Side-chain requirements for a nanobody against a WYL domain

The exposed edge of a β-sheet poses a mixed chemical problem. Its backbone offers hydrogen bonds only to a chain in the right register, while the side chains around it present nonpolar patches among charges of both signs. Such a site is considered here, on a WYL domain-containing protein from Bacillaceae. All structures and changes in binding come from a computational model, and none has been measured.

Target sequence: MVKQLEKARKEKRPIEIIYVKKDNAVSQRTILVYGVTDTYIKAYCLKKKQPRIFKLDSILAASFVKKTYPLYA

Starting nanobody: DVQLVESGGGLVQPGGSLRLSCAASGRISSDYLTGWFRQAPGKAREFVVAITWGGRTFDAVSLEGRFTISRDNAKNTVYLQINSLRPEDTAVYYCASLRYYPDDYDHKDPSKSYWGQGTLVTVSS

The predicted pose of the binder on its target:
Amino acid sequence: MVKQLEKARKEKRPIEIIYVKKDNAVSQRTILVYGVTDTYIKAYCLKKKQPRIFKLDSILAASFVKKTYPLYA
Amino acid sequence: DVQLVESGGGLVQPGGSLRLSCAASGRISSDYLTGWFRQAPGKAREFVVAITWGGRTFDAVSLEGRFTISRDNAKNTVYLQINSLRPEDTAVYYCASLRYYPDDYDHKDPSKSYWGQGTLVTVSS
Repeated sequence: MVKQLEKARKEKRPIEIIYVKKDNAVSQRTILVYGVTDTYIKAYCLKKKQPRIFKLDSILAASFVKKTYPLYA
Repeated sequence: DVQLVESGGGLVQPGGSLRLSCAASGRISSDYLTGWFRQAPGKAREFVVAITWGGRTFDAVSLEGRFTISRDNAKNTVYLQINSLRPEDTAVYYCASLRYYPDDYDHKDPSKSYWGQGTLVTVSS
């Protein structure tokens, strides 16, 4: 997990994550990662166009997306 | 209300394979994903794999493709194929259906999550 998120950060590639919330609801988020720590990541949410912090323990899965900049998204 | 019933667990030798089934007693809404978690004795429950209504799959990176999920919509059933079984795969395997949001907008609290009773997989050393 952390290796894939760090690769996404270094390569500035959008990554999709599956994130579980406190109420057990699950969301798919398309993000640009700009920080990775032992316990959380700092990322920009492409659809919301705002920064977010995600707990590492709450990220179920991650996968790369095609290169698509959110300029018009 | 919807109930999830797992089956297919049992005792297997290392290197063996199992196919687990998760049958739903009724229709689960298309805005849910269904998947598998497992819990070994003395450990926290961990995510294994899930599939969305649209057929997209997600798997835990640490399991490196040994776990394959599929779905039969006609039977309201999700399957977990476990290959190359190891003693550390010994756990109770739970089927779960969780409310899934394909975009990152927050919504008001979702309805229920659904969990099965679990099926035991034992891999003898």

Numbering is sequential along each chain, with no antibody scheme applied. In the starting complex, the binder's CDR3 pairs with the backbone of target V26 and Q28, CDR2 reaches target E16 and I18, and framework residue F47 rests on target L60. All mutations are in the binder, and each mutant is compared with its parent, the best design up to that point.

Mutant 1. L33M, T52I, F58Y and D109E yield a binder predicted to grip the target more firmly than the parent. M33 and Y58 retain their predecessors' contacts with target V26 and I18, and position 52 still has no lasting contact. D109 lies near target D23 whereas E109 does not, so relief of charge repulsion may contribute, although no mutation is isolated. This mutant becomes the parent.

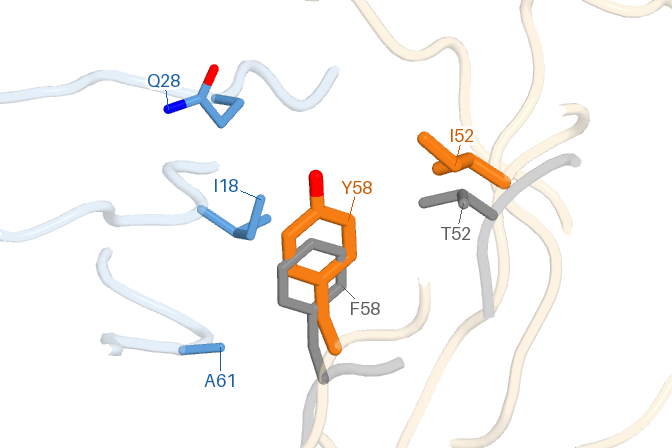
F58Y and T52I with target I18, Q28 and A61; old side chains are gray, new ones orange and target residues blue. Each close-up shows one of several predicted models, with close polar atoms joined by dashes; the text goes by what most predictions agree on, which may be fewer bonds.

Mutant 2. The binder bearing R99K, Y101P, D104N and S113N is predicted to engage the target far less tightly, and cannot be placed reliably. In the parent, R99 and Y101 pair with the target backbone, and D104 forms salt bridges with target K21, R29 and R52. Proline lacks a backbone NH and asparagine lacks the charge, so either could be responsible.

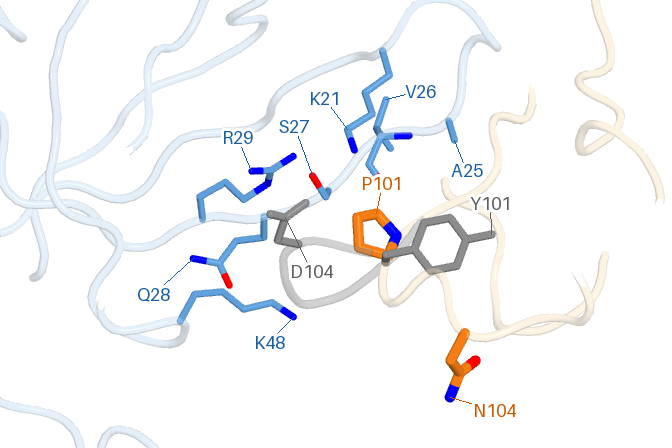
Y101P and D104N overlaid on the parent's pose, with target K21, V26, Q28 and R29.

Mutant 3. With D104P and Y105D, the binder underperforms the parent in the model. P104 lies against target S27 and R29 without the aspartate's salt bridges, and binder Y101 loses its backbone bond to target Q28. D105 gains a salt bridge to target K48, but this apparently does not compensate.

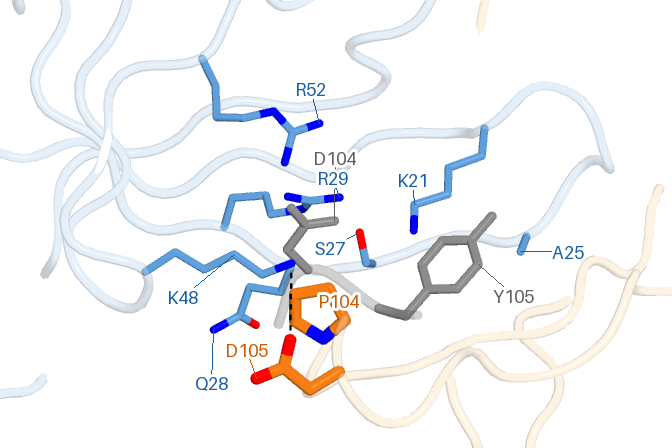
D104P and Y105D with target K21, S27, R29, K48 and R52.

Mutant 4. D59R and Y105E are expected to strengthen the complex. R59 only grazes target A61, as the aspartate does, and E105 gives up the tyrosine's marginal contact with target K21. The benefit may be indirect, since binder Y58 now hydrogen-bonds to target E16 and binder D103 forms backbone hydrogen bonds with target Q28. Both mutations are carried forward.

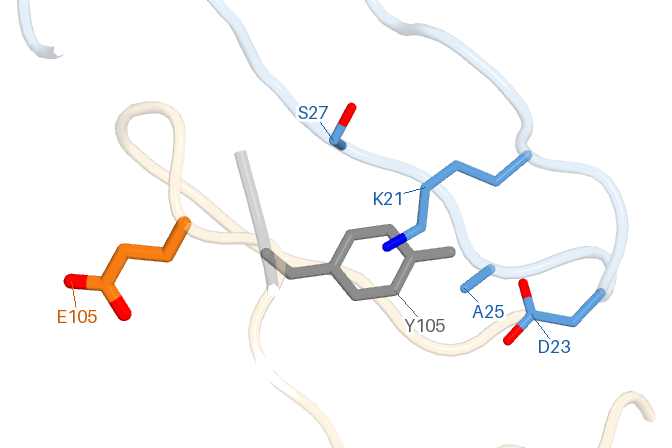
Y105E with target K21, D23, A25 and S27.

Mutant 5. M33L and Y58F, both reversions, give a much weaker predicted grip. L33 and F58 still touch target V26 and I18, but phenylalanine cannot hydrogen-bond to target E16, and binder D103 loses its bonds to target Q28. This comparison alone cannot apportion the loss.

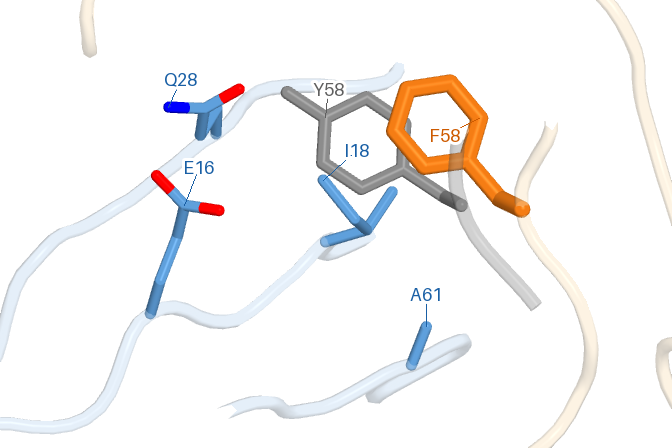
Y58F with target E16, I18, Q28 and A61.

Mutant 6. The binder bearing Y58F alone is predicted to engage far less tightly. The ring stays on target I18, while the bond to target E16 and those between binder D103 and target Q28 disappear. Removing one hydroxyl thus suffices for a large loss, perhaps because it helps position the whole binder.

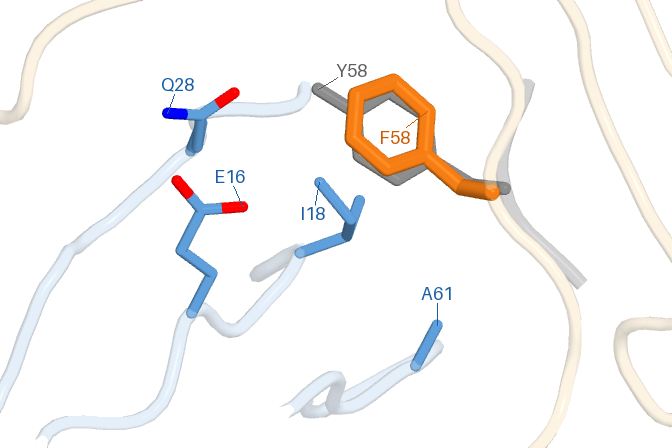
Y58F beside target E16, I18 and Q28.

Mutant 7. With Y58L, the modelled binder falls well short of the parent. Leucine preserves the nonpolar contact with target I18, but the same bonds to target E16 and Q28 are lost. Covering the isoleucine appears insufficient without a donor for the glutamate.

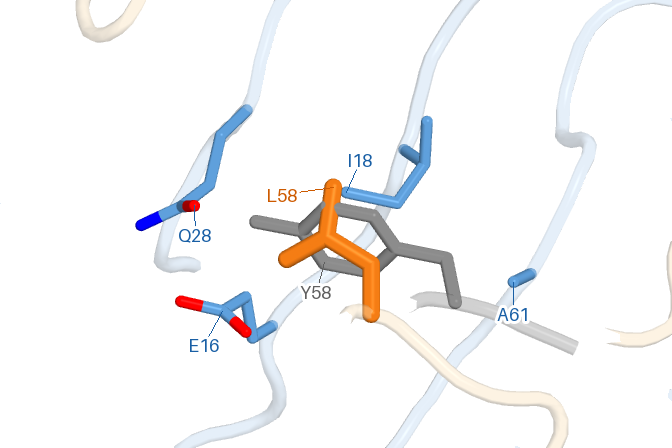
Y58L with target E16, I18, Q28 and A61.

Mutant 8. S113N is expected to leave the strength of the complex about unchanged. The serine only brushes target N24, whereas asparagine hydrogen-bonds to its backbone. Binder S111 meanwhile loses its bond to target D23, which may offset the gain. The parent is retained.

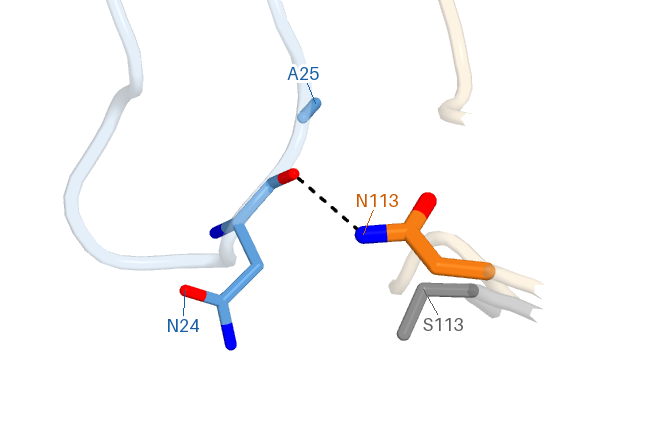
S113N with target N24 and A25.

Mutant 9. Y58N and L98N yield a far weaker predicted grip, with no dependable binding geometry. Small amides replace the side chains covering target I18 and V26. Asparagine probably suits these nonpolar surfaces poorly, and at position 58 may be too short to reach target E16.

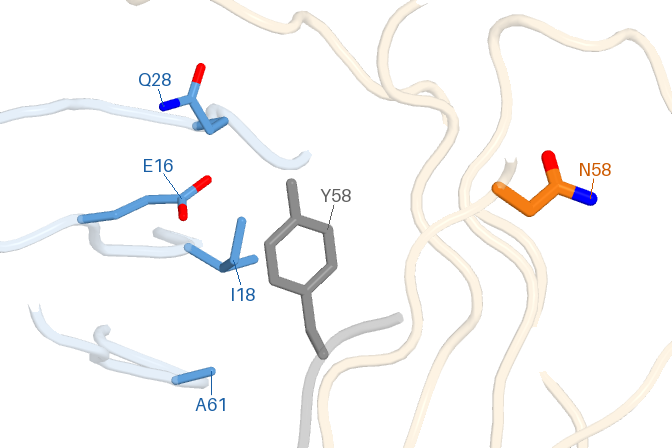
Y58N superposed on the parent's pose, with target E16 and I18.

Mutant 10. The binder bearing L98K, Y100F, D104E and D106K is predicted to engage far less tightly, and its placement is uncertain. The mutations put a charge where leucine meets target V26, remove a hydroxyl near target Q28 and lengthen the acid paired with target R29. K106 could also be repelled by target K21, R29 and R52. These effects cannot be separated.

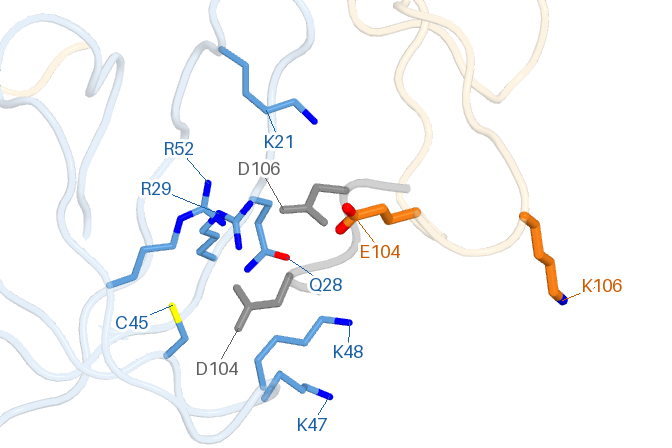
D104E and D106K overlaid on the parent's pose, with target K21, R29, K48 and R52.

Mutant 11. With S111N, the binder outperforms the parent in the model. Asparagine keeps the serine's hydrogen bond to target D23 and also reaches target A25, while binder H107 gains contact with target S27. The larger polar side chain seems to add packing without sacrificing the bond. This mutant becomes the parent.

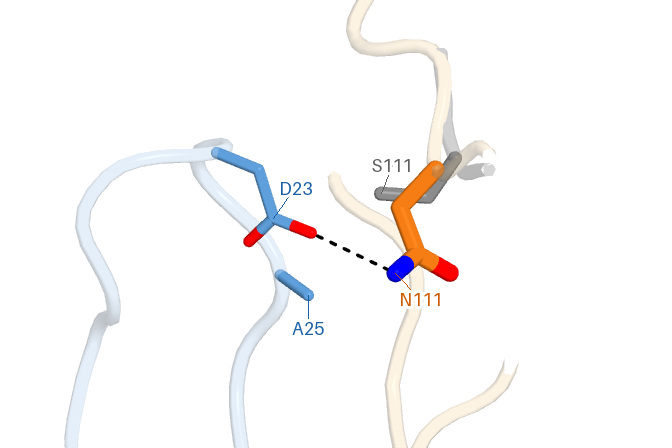
S111N with target D23 and A25.

Mutant 12. Y101M, D103T, D104L and S113G are expected to weaken the complex greatly, and no reliable arrangement emerges. They remove the ring lying on target A25, the acids paired with target K47 and R29, and the hydroxyl bonded to target N24. Losing negative charge beside a basic patch is one plausible cause among several.

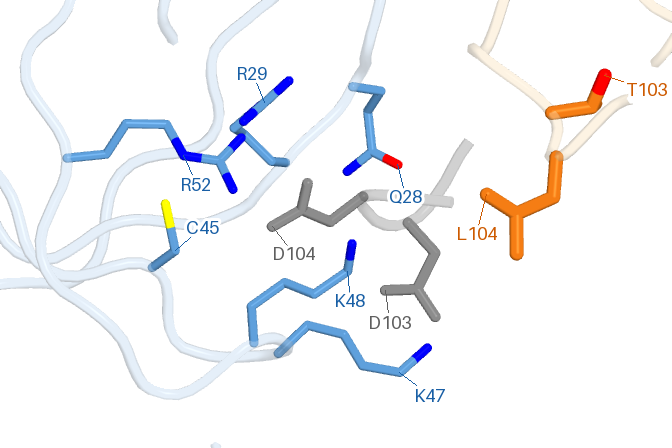
D104L and D103T superposed on the parent's pose, with target Q28, R29, K47 and K48.

Mutant 13. M33F and R99K give a much looser predicted grip. F33 extends the methionine's contact with target V26 to I18 and L60, and K99 keeps the backbone bond to V26. However, binder D104, H107 and N111 lose contact with target K47, S27 and A25, respectively. Either mutation might displace CDR3, and the broader nonpolar contact does not make up the difference.

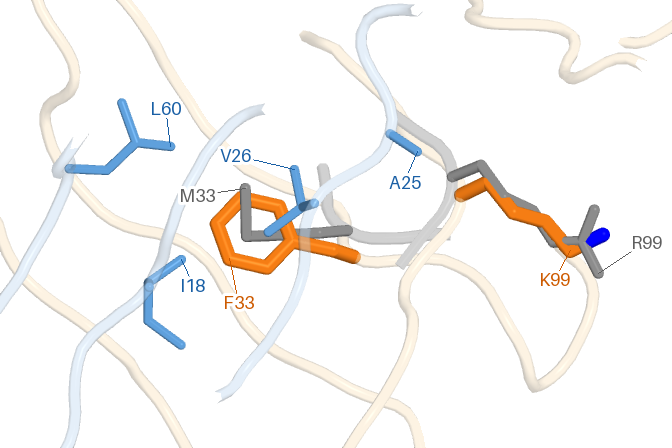
M33F and R99K with target I18, A25, V26 and L60.

Mutant 14. The binder bearing R56Y is predicted to engage far less tightly. A neutral hydrogen bond replaces the salt bridge to target E16, and binder D103 and H107 also lose contacts. The glutamate appears to need a positive partner here, in addition to the hydroxyl of binder Y58.

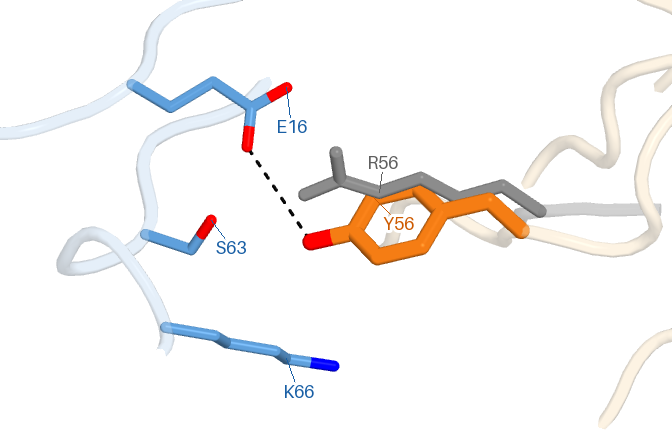
R56Y with target E16, S63 and K66.

Mutant 15. With L98V and H107V, the modelled binder performs far below the parent and has no trustworthy placement. In the parent, L98 lies on target V26, and H107 against target K21 and S27. The shorter, β-branched valines may fail to reach these partners or may distort the loop.

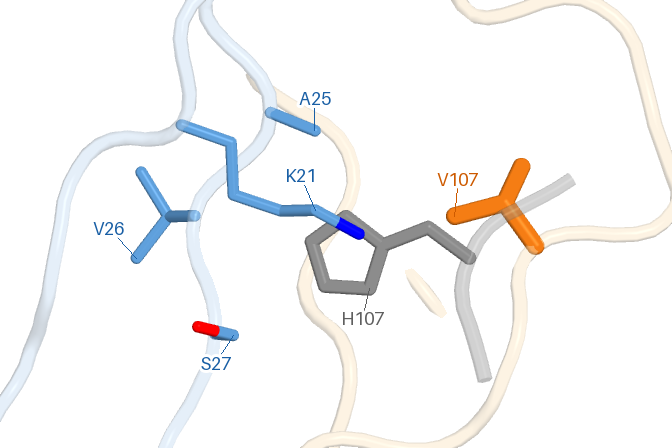
H107V overlaid on the parent's pose, with target K21 and S27.

Mutant 16. R59Y and D106N are expected to weaken the complex substantially. Position 59 remains marginal to target A61, while N106 loses the salt bridge to target K48 and binder H107 leaves target K21 and S27. The missing charge is the more direct explanation, but R59Y cannot be excluded.

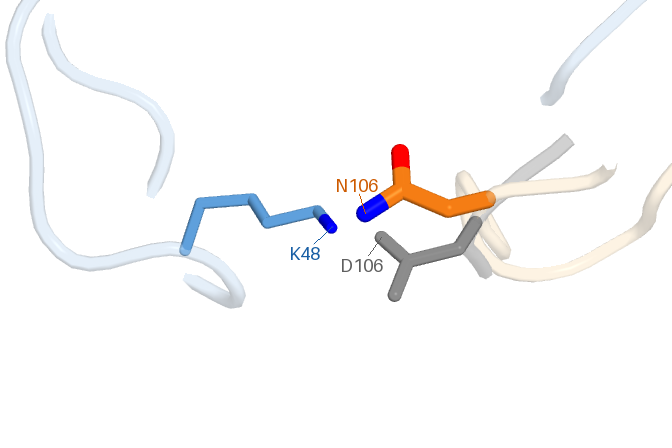
D106N with target K48.

Mutant 17. R56S, D104Y, D106L and N111R yield a far weaker predicted grip, and the model cannot settle on a complex. The binder loses the charges paired with target E16, R29 and K48, which probably outweighs anything R111 could offer target D23.

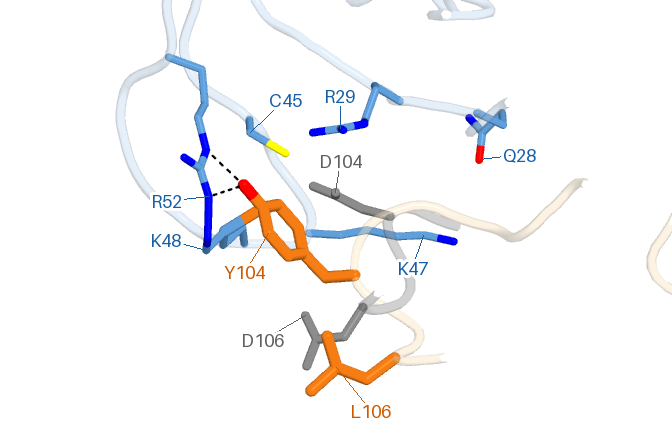
D104Y and D106L with target R29, K47, K48 and R52.

Mutant 18. The binder bearing S113K is predicted to engage far less tightly. Lysine still touches target N24 but loses the serine's hydrogen bond, and binder H107 leaves target S27. Since asparagine is tolerated in an earlier parent, length or charge may be the difficulty, although the contacts hardly explain so large a loss.

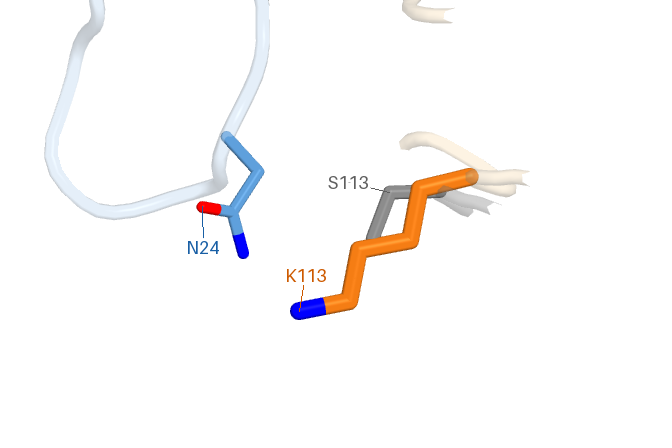
S113K with target N24.

Mutant 19. With R56Q and D104N, the binder greatly underperforms the parent in the model. Q56 scarcely reaches target E16, and N104 keeps its backbone bond to target Q28 but loses the salt bridge to R29. A new bridge from binder D106 to target K21 does not rescue it. Neutral amides seem poor substitutes for these charges, though their separate costs are unknown.

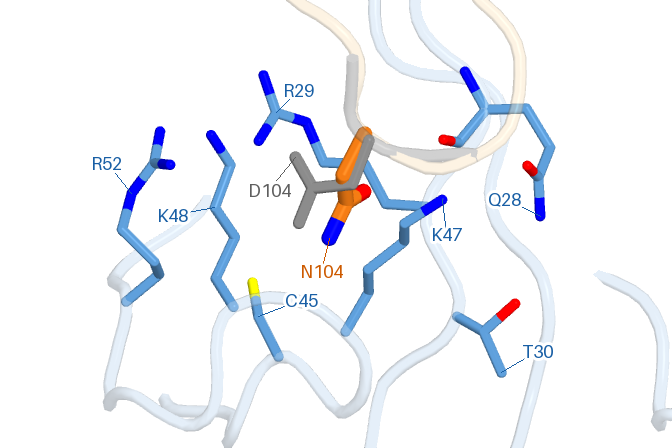
D104N with target Q28, R29, K47 and K48.

The best design is mutant 11, which carries L33M, T52I, F58Y, D59R, Y105E, D109E and S111N. It is predicted to bind far better than the starting nanobody, and its interface is modelled with confidence.

Final sequence: DVQLVESGGGLVQPGGSLRLSCAASGRISSDYMTGWFRQAPGKAREFVVAIIWGGRTYRAVSLEGRFTISRDNAKNTVYLQINSLRPEDTAVYYCASLRYYPDDEDHKEPNKSYWGQGTLVTVSS

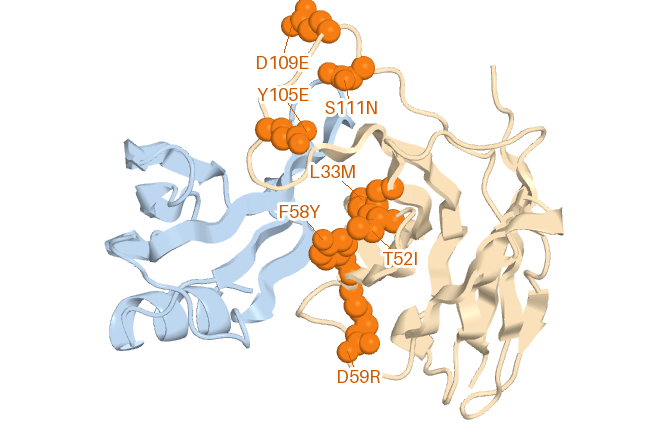
The final complex, with the target pale blue, the binder pale orange and side chains differing from the start as orange spheres.

The predictions favor a binder whose CDR3 pairs with the backbone of target V26 and Q28 through positions 99, 101, 103 and 104. Around this pairing, they favor nonpolar cover for target V26 from binder M33 and L98, and for target L60 from binder F37 and F47. The clearest evidence concerns target E16, which prefers arginine at binder position 56 and tyrosine at 58, whose ring also covers target I18. Aspartates at binder positions 103, 104 and 106 complement target K47, R29 and K48, although that support comes from combined mutations. Target D23 and A25 favor asparagine at binder position 111, and target N24 accepts a small, neutral polar residue at 113.

The predictions disfavor removing the hydroxyl at binder position 58 or the charge at 56, and placing lysine at 113. Less certainly, they disfavor neutralizing or reversing the CDR3 aspartates, introducing proline into the paired segment, and shortening L98 or making it polar.